Interviewer: What is the target, and where does the binder sit?

Designer: It is a VanZ family protein from a Cyclobacteriaceae bacterium. A 70-residue, two-helix minibinder lies along a largely hydrophobic target helix and the loop after it. All structures and binding effects here are computed, not measured.

Interviewer: The target sequence is MPIKNSSDNKFLKKIITYSAQLYFGWVFFIALLTLVPGRLLPHISWNFISVDKTVHILMFAVLTFLALTNSKFSARKLFGKWPVLLSITSTVFYGYVIELIQSFIPDRSYDLADLTADCVGTLVGYGLFLGTAKILQQRQ

The starting binder is SLLAAMMRAGLRELARMIREARELRRRLRESGLSPEERRRALQEFYFRGLARIFRAMAEQVEKVFEADDQ

Predicted starting complex, target first:
Amino acid sequence: MPIKNSSDNKFLKKIITYSAQLYFGWVFFIALLTLVPGRLLPHISWNFISVDKTVHILMFAVLTFLALTNSKFSARKLFGKWPVLLSITSTVFYGYVIELIQSFIPDRSYDLADLTADCVGTLVGYGLFLGTAKILQQRQ
Amino acid sequence: SLLAAMMRAGLRELARMIREARELRRRLRESGLSPEERRRALQEFYFRGLARIFRAMAEQVEKVFEADDQ
């Protein structure tokens, strides 16, 4: 009995099974990371531009991946019978809402590069989804 | 529920982070450090606090995944 195959299949099945809960947990974490204002903490200067952009890319890639995985494979779909399009549009809209709200935070400046990073992250997540979906379909 | 566990863990660590931030600010005011040194200390504290929140939430995911294996 190949142990490696069994472990990989178990992990992927768990991600699919819990995809809706993981999605909302990740939405919550993004909100904490980007919206916890400096008035609860000391005024903090964002001096790590390249790290900050990488964080945005990673955050939205994971979010997009979870949403698309749920839409394709989960029995308990977040968006019902609506297609993959709703998963992508809701993710992009969430990114837009986050950046819009950030423009009202006195200690944070609006940065168009953040929106760009969010969009890049969405594309990366879509690519990751396509790769994993292709692998799963080949193993049928 | 995995979501409830994740949110509870995240909120618990956030509350801890806020309390520790108030204590750290008080200490830094009394320290004689320059304003720039105080700012950098608070920035490092903030990023470390977010990492703790992430780890706490990830631990709940690991626990649920392990329990599901049994």

The first step makes binder substitutions R25→K, F65→Y and D68→E. F65 rests on target F11, K14 and Y18, with a backbone hydrogen bond to K14; the other two only graze the target. Can I order this without losing binding?

Designer: No, predicted binding drops, and no reliable pose emerges. The added hydroxyl may suit that greasy patch poorly, but no substitution is isolated.

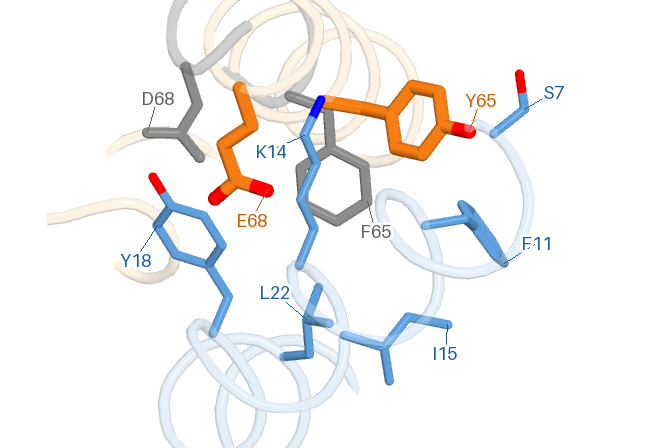
F65→Y and D68→E near target F11, K14 and Y18, with old side chains gray, new ones orange and target residues blue. Dashes in these pictures mark polar contacts in a single prediction; some don't hold up in repeat predictions, and the text doesn't count them.

Interviewer: Take G10→M and Q43→Y. G10 has no lasting contact, and Q43 leans on target F48. Does this variant hold on as well?

Designer: No, it is predicted to hold less well, with its placement uncertain. Either larger side chain might crowd the fit.

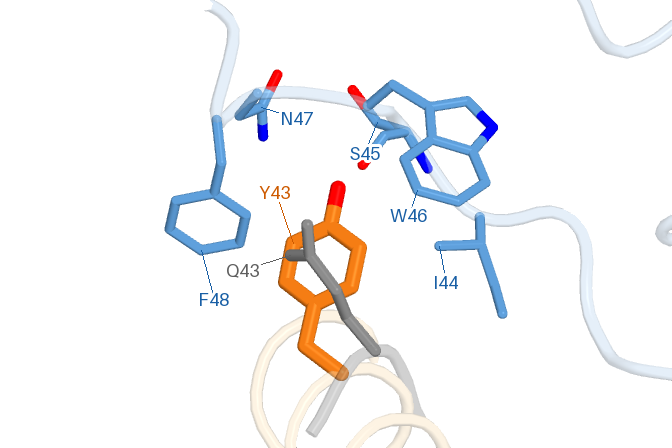
Q43→Y beside target I44, W46 and F48.

Interviewer: Are L2→Y, L42→A and F47→M harmful or helpful? L2 nestles against target Y18, Q21 and L22, while L42 and F47 brush target I44 and F48, respectively.

Designer: Harmful in the prediction, with no clear pose. Tyrosine may be too bulky for leucine's niche, though the others could contribute. The start remains the current lead.

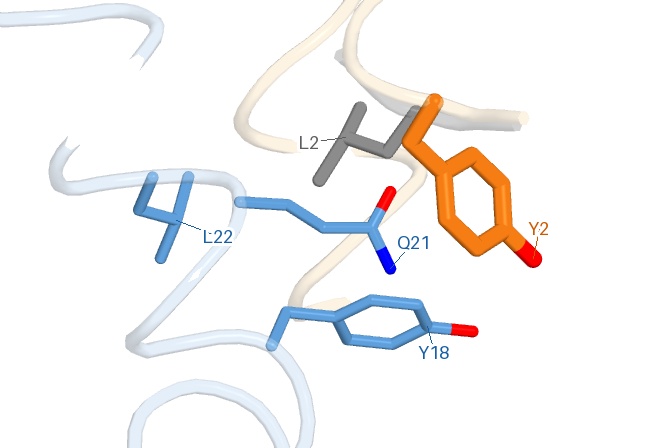
L2→Y among target Y18, Q21 and L22.

Interviewer: Can I safely order I18→L with R22→D? I18 touches target L40, and R22 has no regular partner.

Designer: Yes, predicted binding improves, making this the current lead. L18 still touches target L40 and D22 finds no partner, so the contacts don't explain the gain.

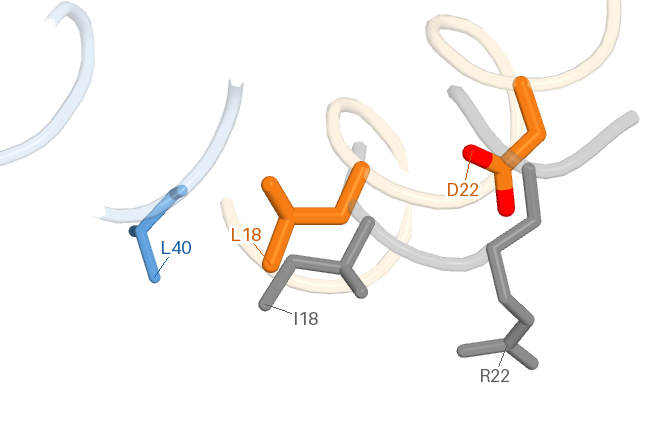
I18→L and R22→D with target L40.

Interviewer: F47→E replaces a residue now lacking any consistent contact. Does the binder hold on as before?

Designer: No, its modelled hold is far weaker, and it has no dependable pose. A carboxylate may be costly near this hydrophobic surface.

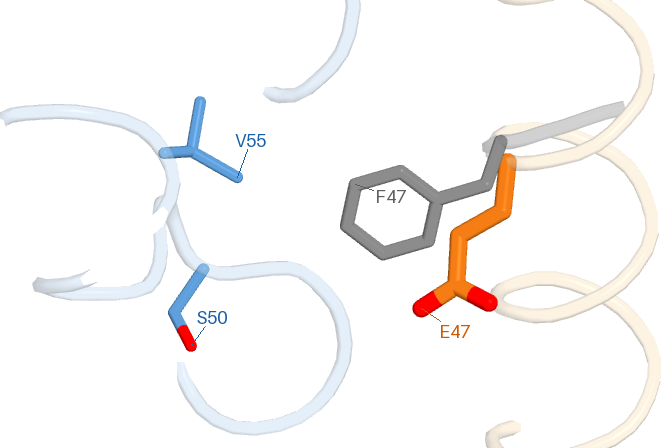
F47→E near target S50 and V55.

Interviewer: Consider R38→E, F54→W and M57→L. R38 sits clear of the target, F54 meets target W26 and F29, and M57 covers target G25, F28 and F29. Harmful or helpful?

Designer: Very harmful, as computed, with the pose unresolved. A larger ring or a branched chain may fit badly around target F29, but the blame can't be divided.

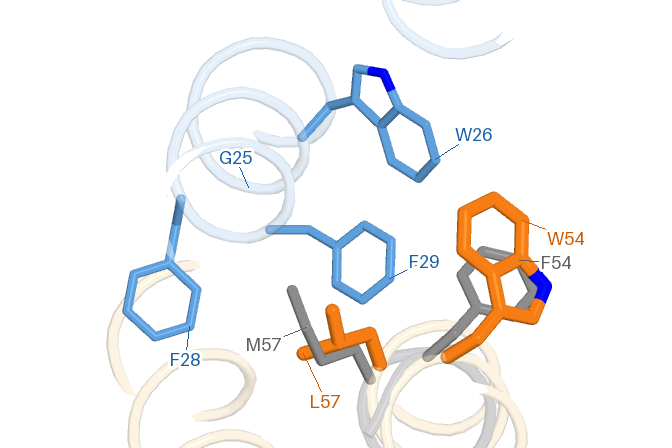
F54→W and M57→L facing target G25, W26, F28 and F29.

Interviewer: Can I order I53→M, F54→M and D69→E without worry? I53 and F54 share target F29, F54 also meets target W26, and D69 forms a salt bridge with target K14.

Designer: No, expected binding falls sharply, and placement is uncertain. Glutamate keeps the charge, so I suspect the flexible methionines, without proof.

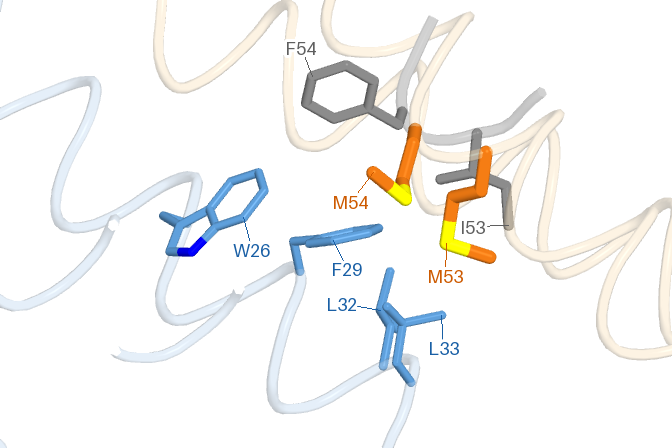
F54→M and I53→M near target W26, F29 and L33.

Interviewer: L42→M and D69→S alter residues that contact target I44 and K14, respectively. Is the hold as good?

Designer: No, it is predicted to be much poorer, with no trustworthy pose. Serine cannot make the salt bridge, which may matter, as may the altered packing.

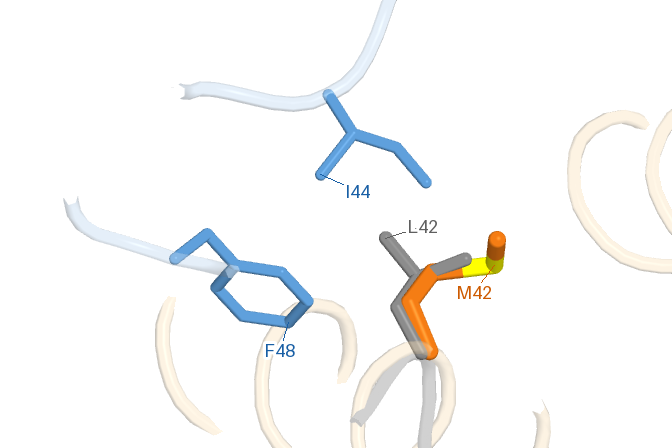
L42→M beside target I44 and F48.

Interviewer: Do L11→Y and F54→L help or harm? L11 lies against target F28, and F54 against target W26 and F29.

Designer: They harm the modelled complex greatly, leaving its arrangement unclear. Every F54 replacement fares badly, suggesting phenylalanine fits those rings, although it never changes alone.

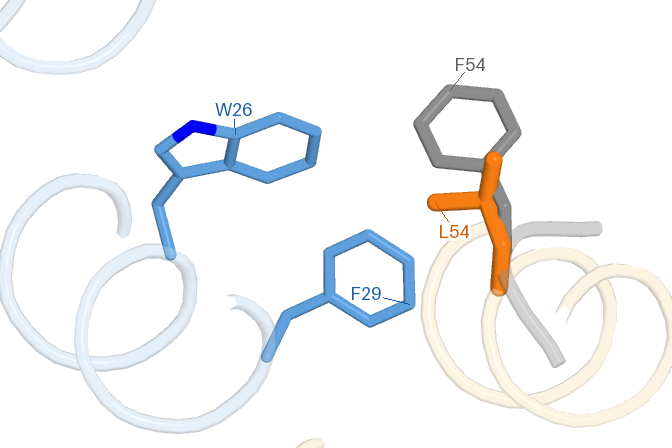
F54→L facing target W26 and F29.

Interviewer: Can I order just L3→I? L3 touches target Q21 and F24, with a backbone hydrogen bond to Q21.

Designer: No, predicted binding drops steeply, and no firm pose appears. Isoleucine branches closer to the backbone, which probably disturbs the packing or the helix's start.

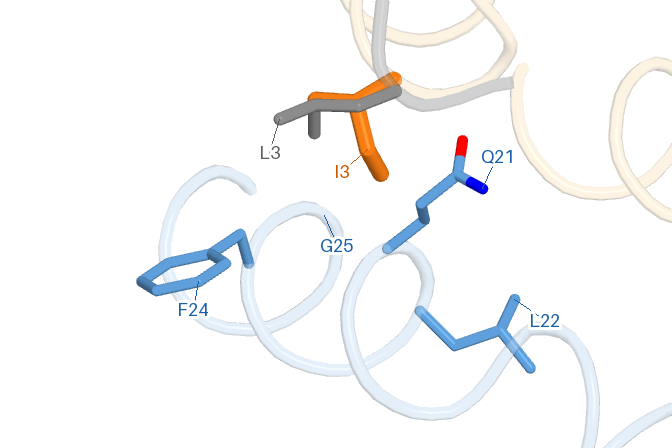
L3→I near target Q21 and F24.

Interviewer: Does Y46→F hold on as well? Y46 hydrogen-bonds to the backbone of target L33 and contacts target V36, P37 and I49.

Designer: No, far less well in the prediction, without a settled pose. Only the hydroxyl is removed, so its bond seems important in this arrangement.

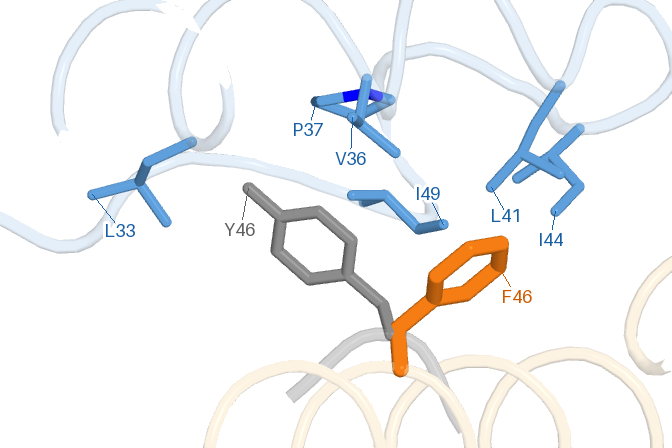
Y46→F among target L33, V36, P37 and I49.

Interviewer: Is L50→K harmful or helpful? L50 rests on target L33.

Designer: Helpful, as modelled, and it joins the current lead. K50 lies along target L33 and V36 and hydrogen-bonds to the backbone of target G38. The pose shifts, separating binder L18, L42 and Y46 from target L40, I44 and I49, respectively. Lysine's carbon chain plausibly preserves packing while its amine reaches exposed loop backbone.

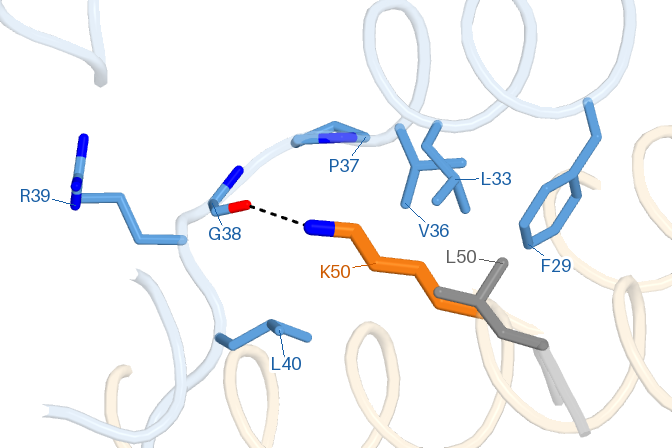
L50→K near target L33, V36 and G38.

Interviewer: Can I order L14→Y, A21→G and Y46→I without losing binding? L14 skims target L32 and V36, A21 has no stable contact, and Y46 now touches target V36 and P37.

Designer: Yes, binding is expected to improve, and all three enter the current lead. Y14 meets target L32 and hydrogen-bonds to target L35's backbone. I46 presses on target L40, which G21 grazes. Binder D22 gains a salt bridge with target R39, and binder R25 contacts that arginine despite their like charges, while K50 leaves target V36.

The new loop bonds may explain the gain, though no substitution earns sole credit. Y46 has already lost its hydrogen bond in the shifted pose, perhaps making it replaceable.

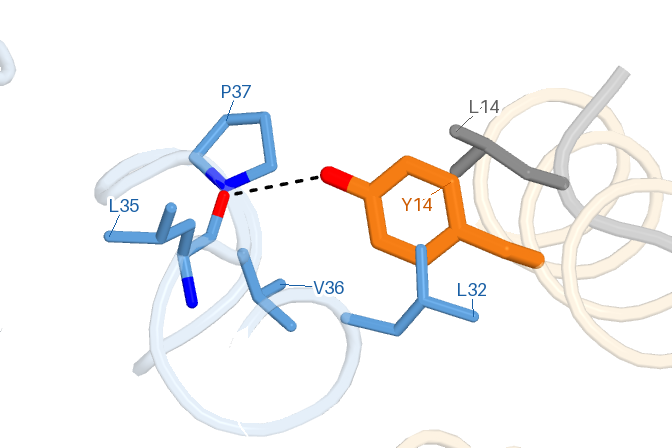
L14→Y beside target L32, L35 and V36.

Interviewer: R38→Q changes a residue with no persistent target contact. Does it hold on as before?

Designer: Yes, about as well by prediction. Glutamine finds no partner either, which probably explains that. The current lead keeps R38.

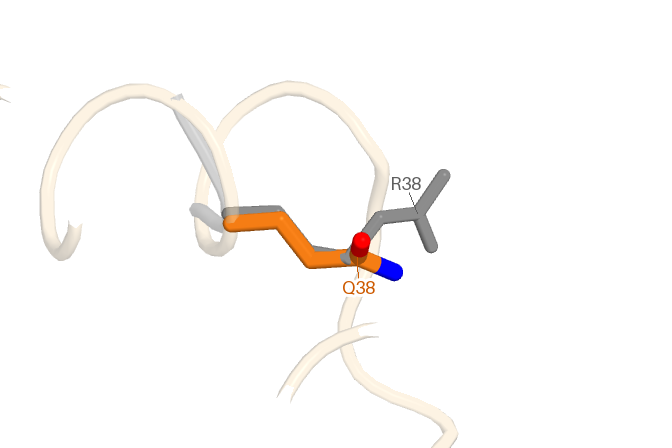
R38→Q, with no target residue close enough to draw.

Interviewer: Are Y14→H, D22→N and R25→G harmful or helpful? Y14 engages target L32 and L35, D22 pairs with target R39, and R25 touches target R39 and L40, bonding to the former's backbone.

Designer: Harmful to predicted binding, so they are dropped. H14 still touches target L32 and bonds to its backbone instead of L35's. N22 trades the salt bridge for a hydrogen bond, and G25 loses contact. Binder M17, L42 and Q43 also lose loop contacts, suggesting a generally looser grip there.

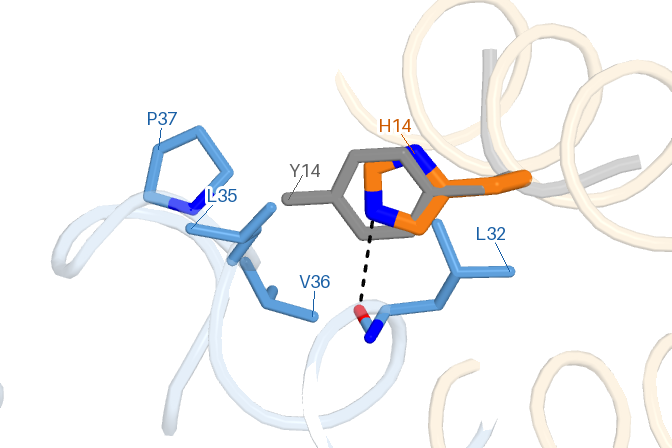
Y14→H near target L32, L35 and V36.

Interviewer: Can I safely order V64→A? V64 sits against target Y18.

Designer: Yes, computed binding holds roughly steady. A64 only brushes target Y18, and binder L2 loses packing against target Q21 and L22, so those contacts seem to have some slack. The current lead keeps valine.

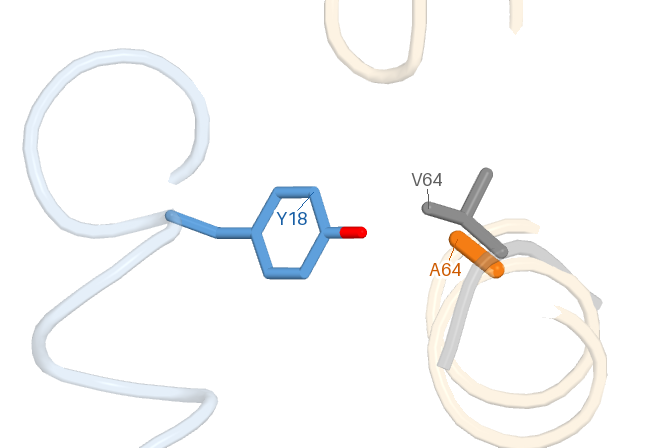
V64→A beside target Y18.

Interviewer: Does D68→A hold on as well? D68 leans on target K14.

Designer: Yes, about equally in the prediction. A68 just skims target K14 and Y18; binder D69 probably supplies the charge pairing that matters. The current lead is unchanged.

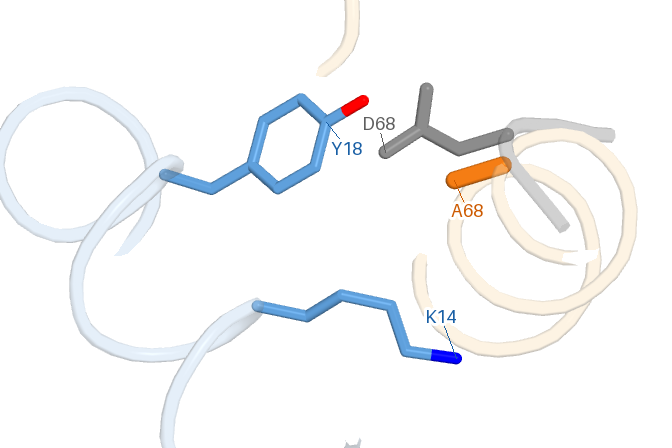
D68→A near target K14 and Y18.

Interviewer: Which design is best overall?

Designer: The one carrying L14→Y, I18→L, A21→G, R22→D, Y46→I and L50→K. It is predicted to bind far better than the start, with a confidently modelled interface. Its sequence is SLLAAMMRAGLREYARMLREGDELRRRLRESGLSPEERRRALQEFIFRGKARIFRAMAEQVEKVFEADDQ

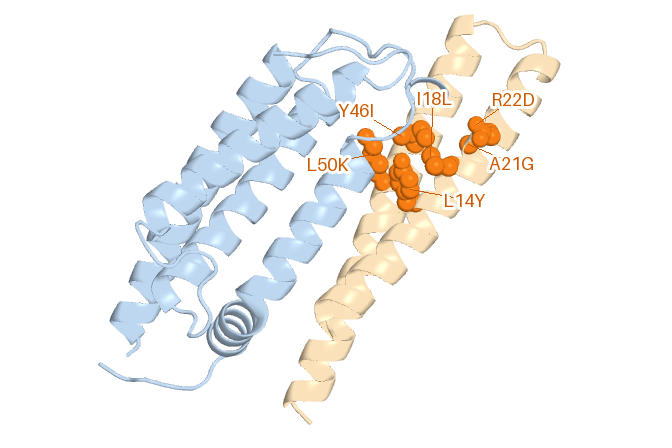
The final complex, with the target pale blue, the binder pale orange and side chains differing from the start as orange spheres.

Interviewer: What does this target want from a binder?

Designer: Along the target helix, the predictions favor closely fitting hydrophobic side chains: binder L3 on target F24, M7 and L11 on target F28, I53, F54 and M57 around target F29, and L2 and F65 by target Y18. Acidic D69 pairs with target K10 and K14.

Toward the loop, they favor packing combined with polar bonds: binder Y14 and K50 reaching the backbone of target L35 and L33, I46 on target L40, and D22 beside target R39. Binder positions 38, 64 and 68 each tolerate a smaller residue.

They disfavor isoleucine at binder position 3, glutamate at 47, and removing Y46's hydroxyl while it bonds to the target. Less certainly, since these changes come in groups, they disfavor replacing F54 or D69, or weakening the loop contacts of Y14, D22 and R25.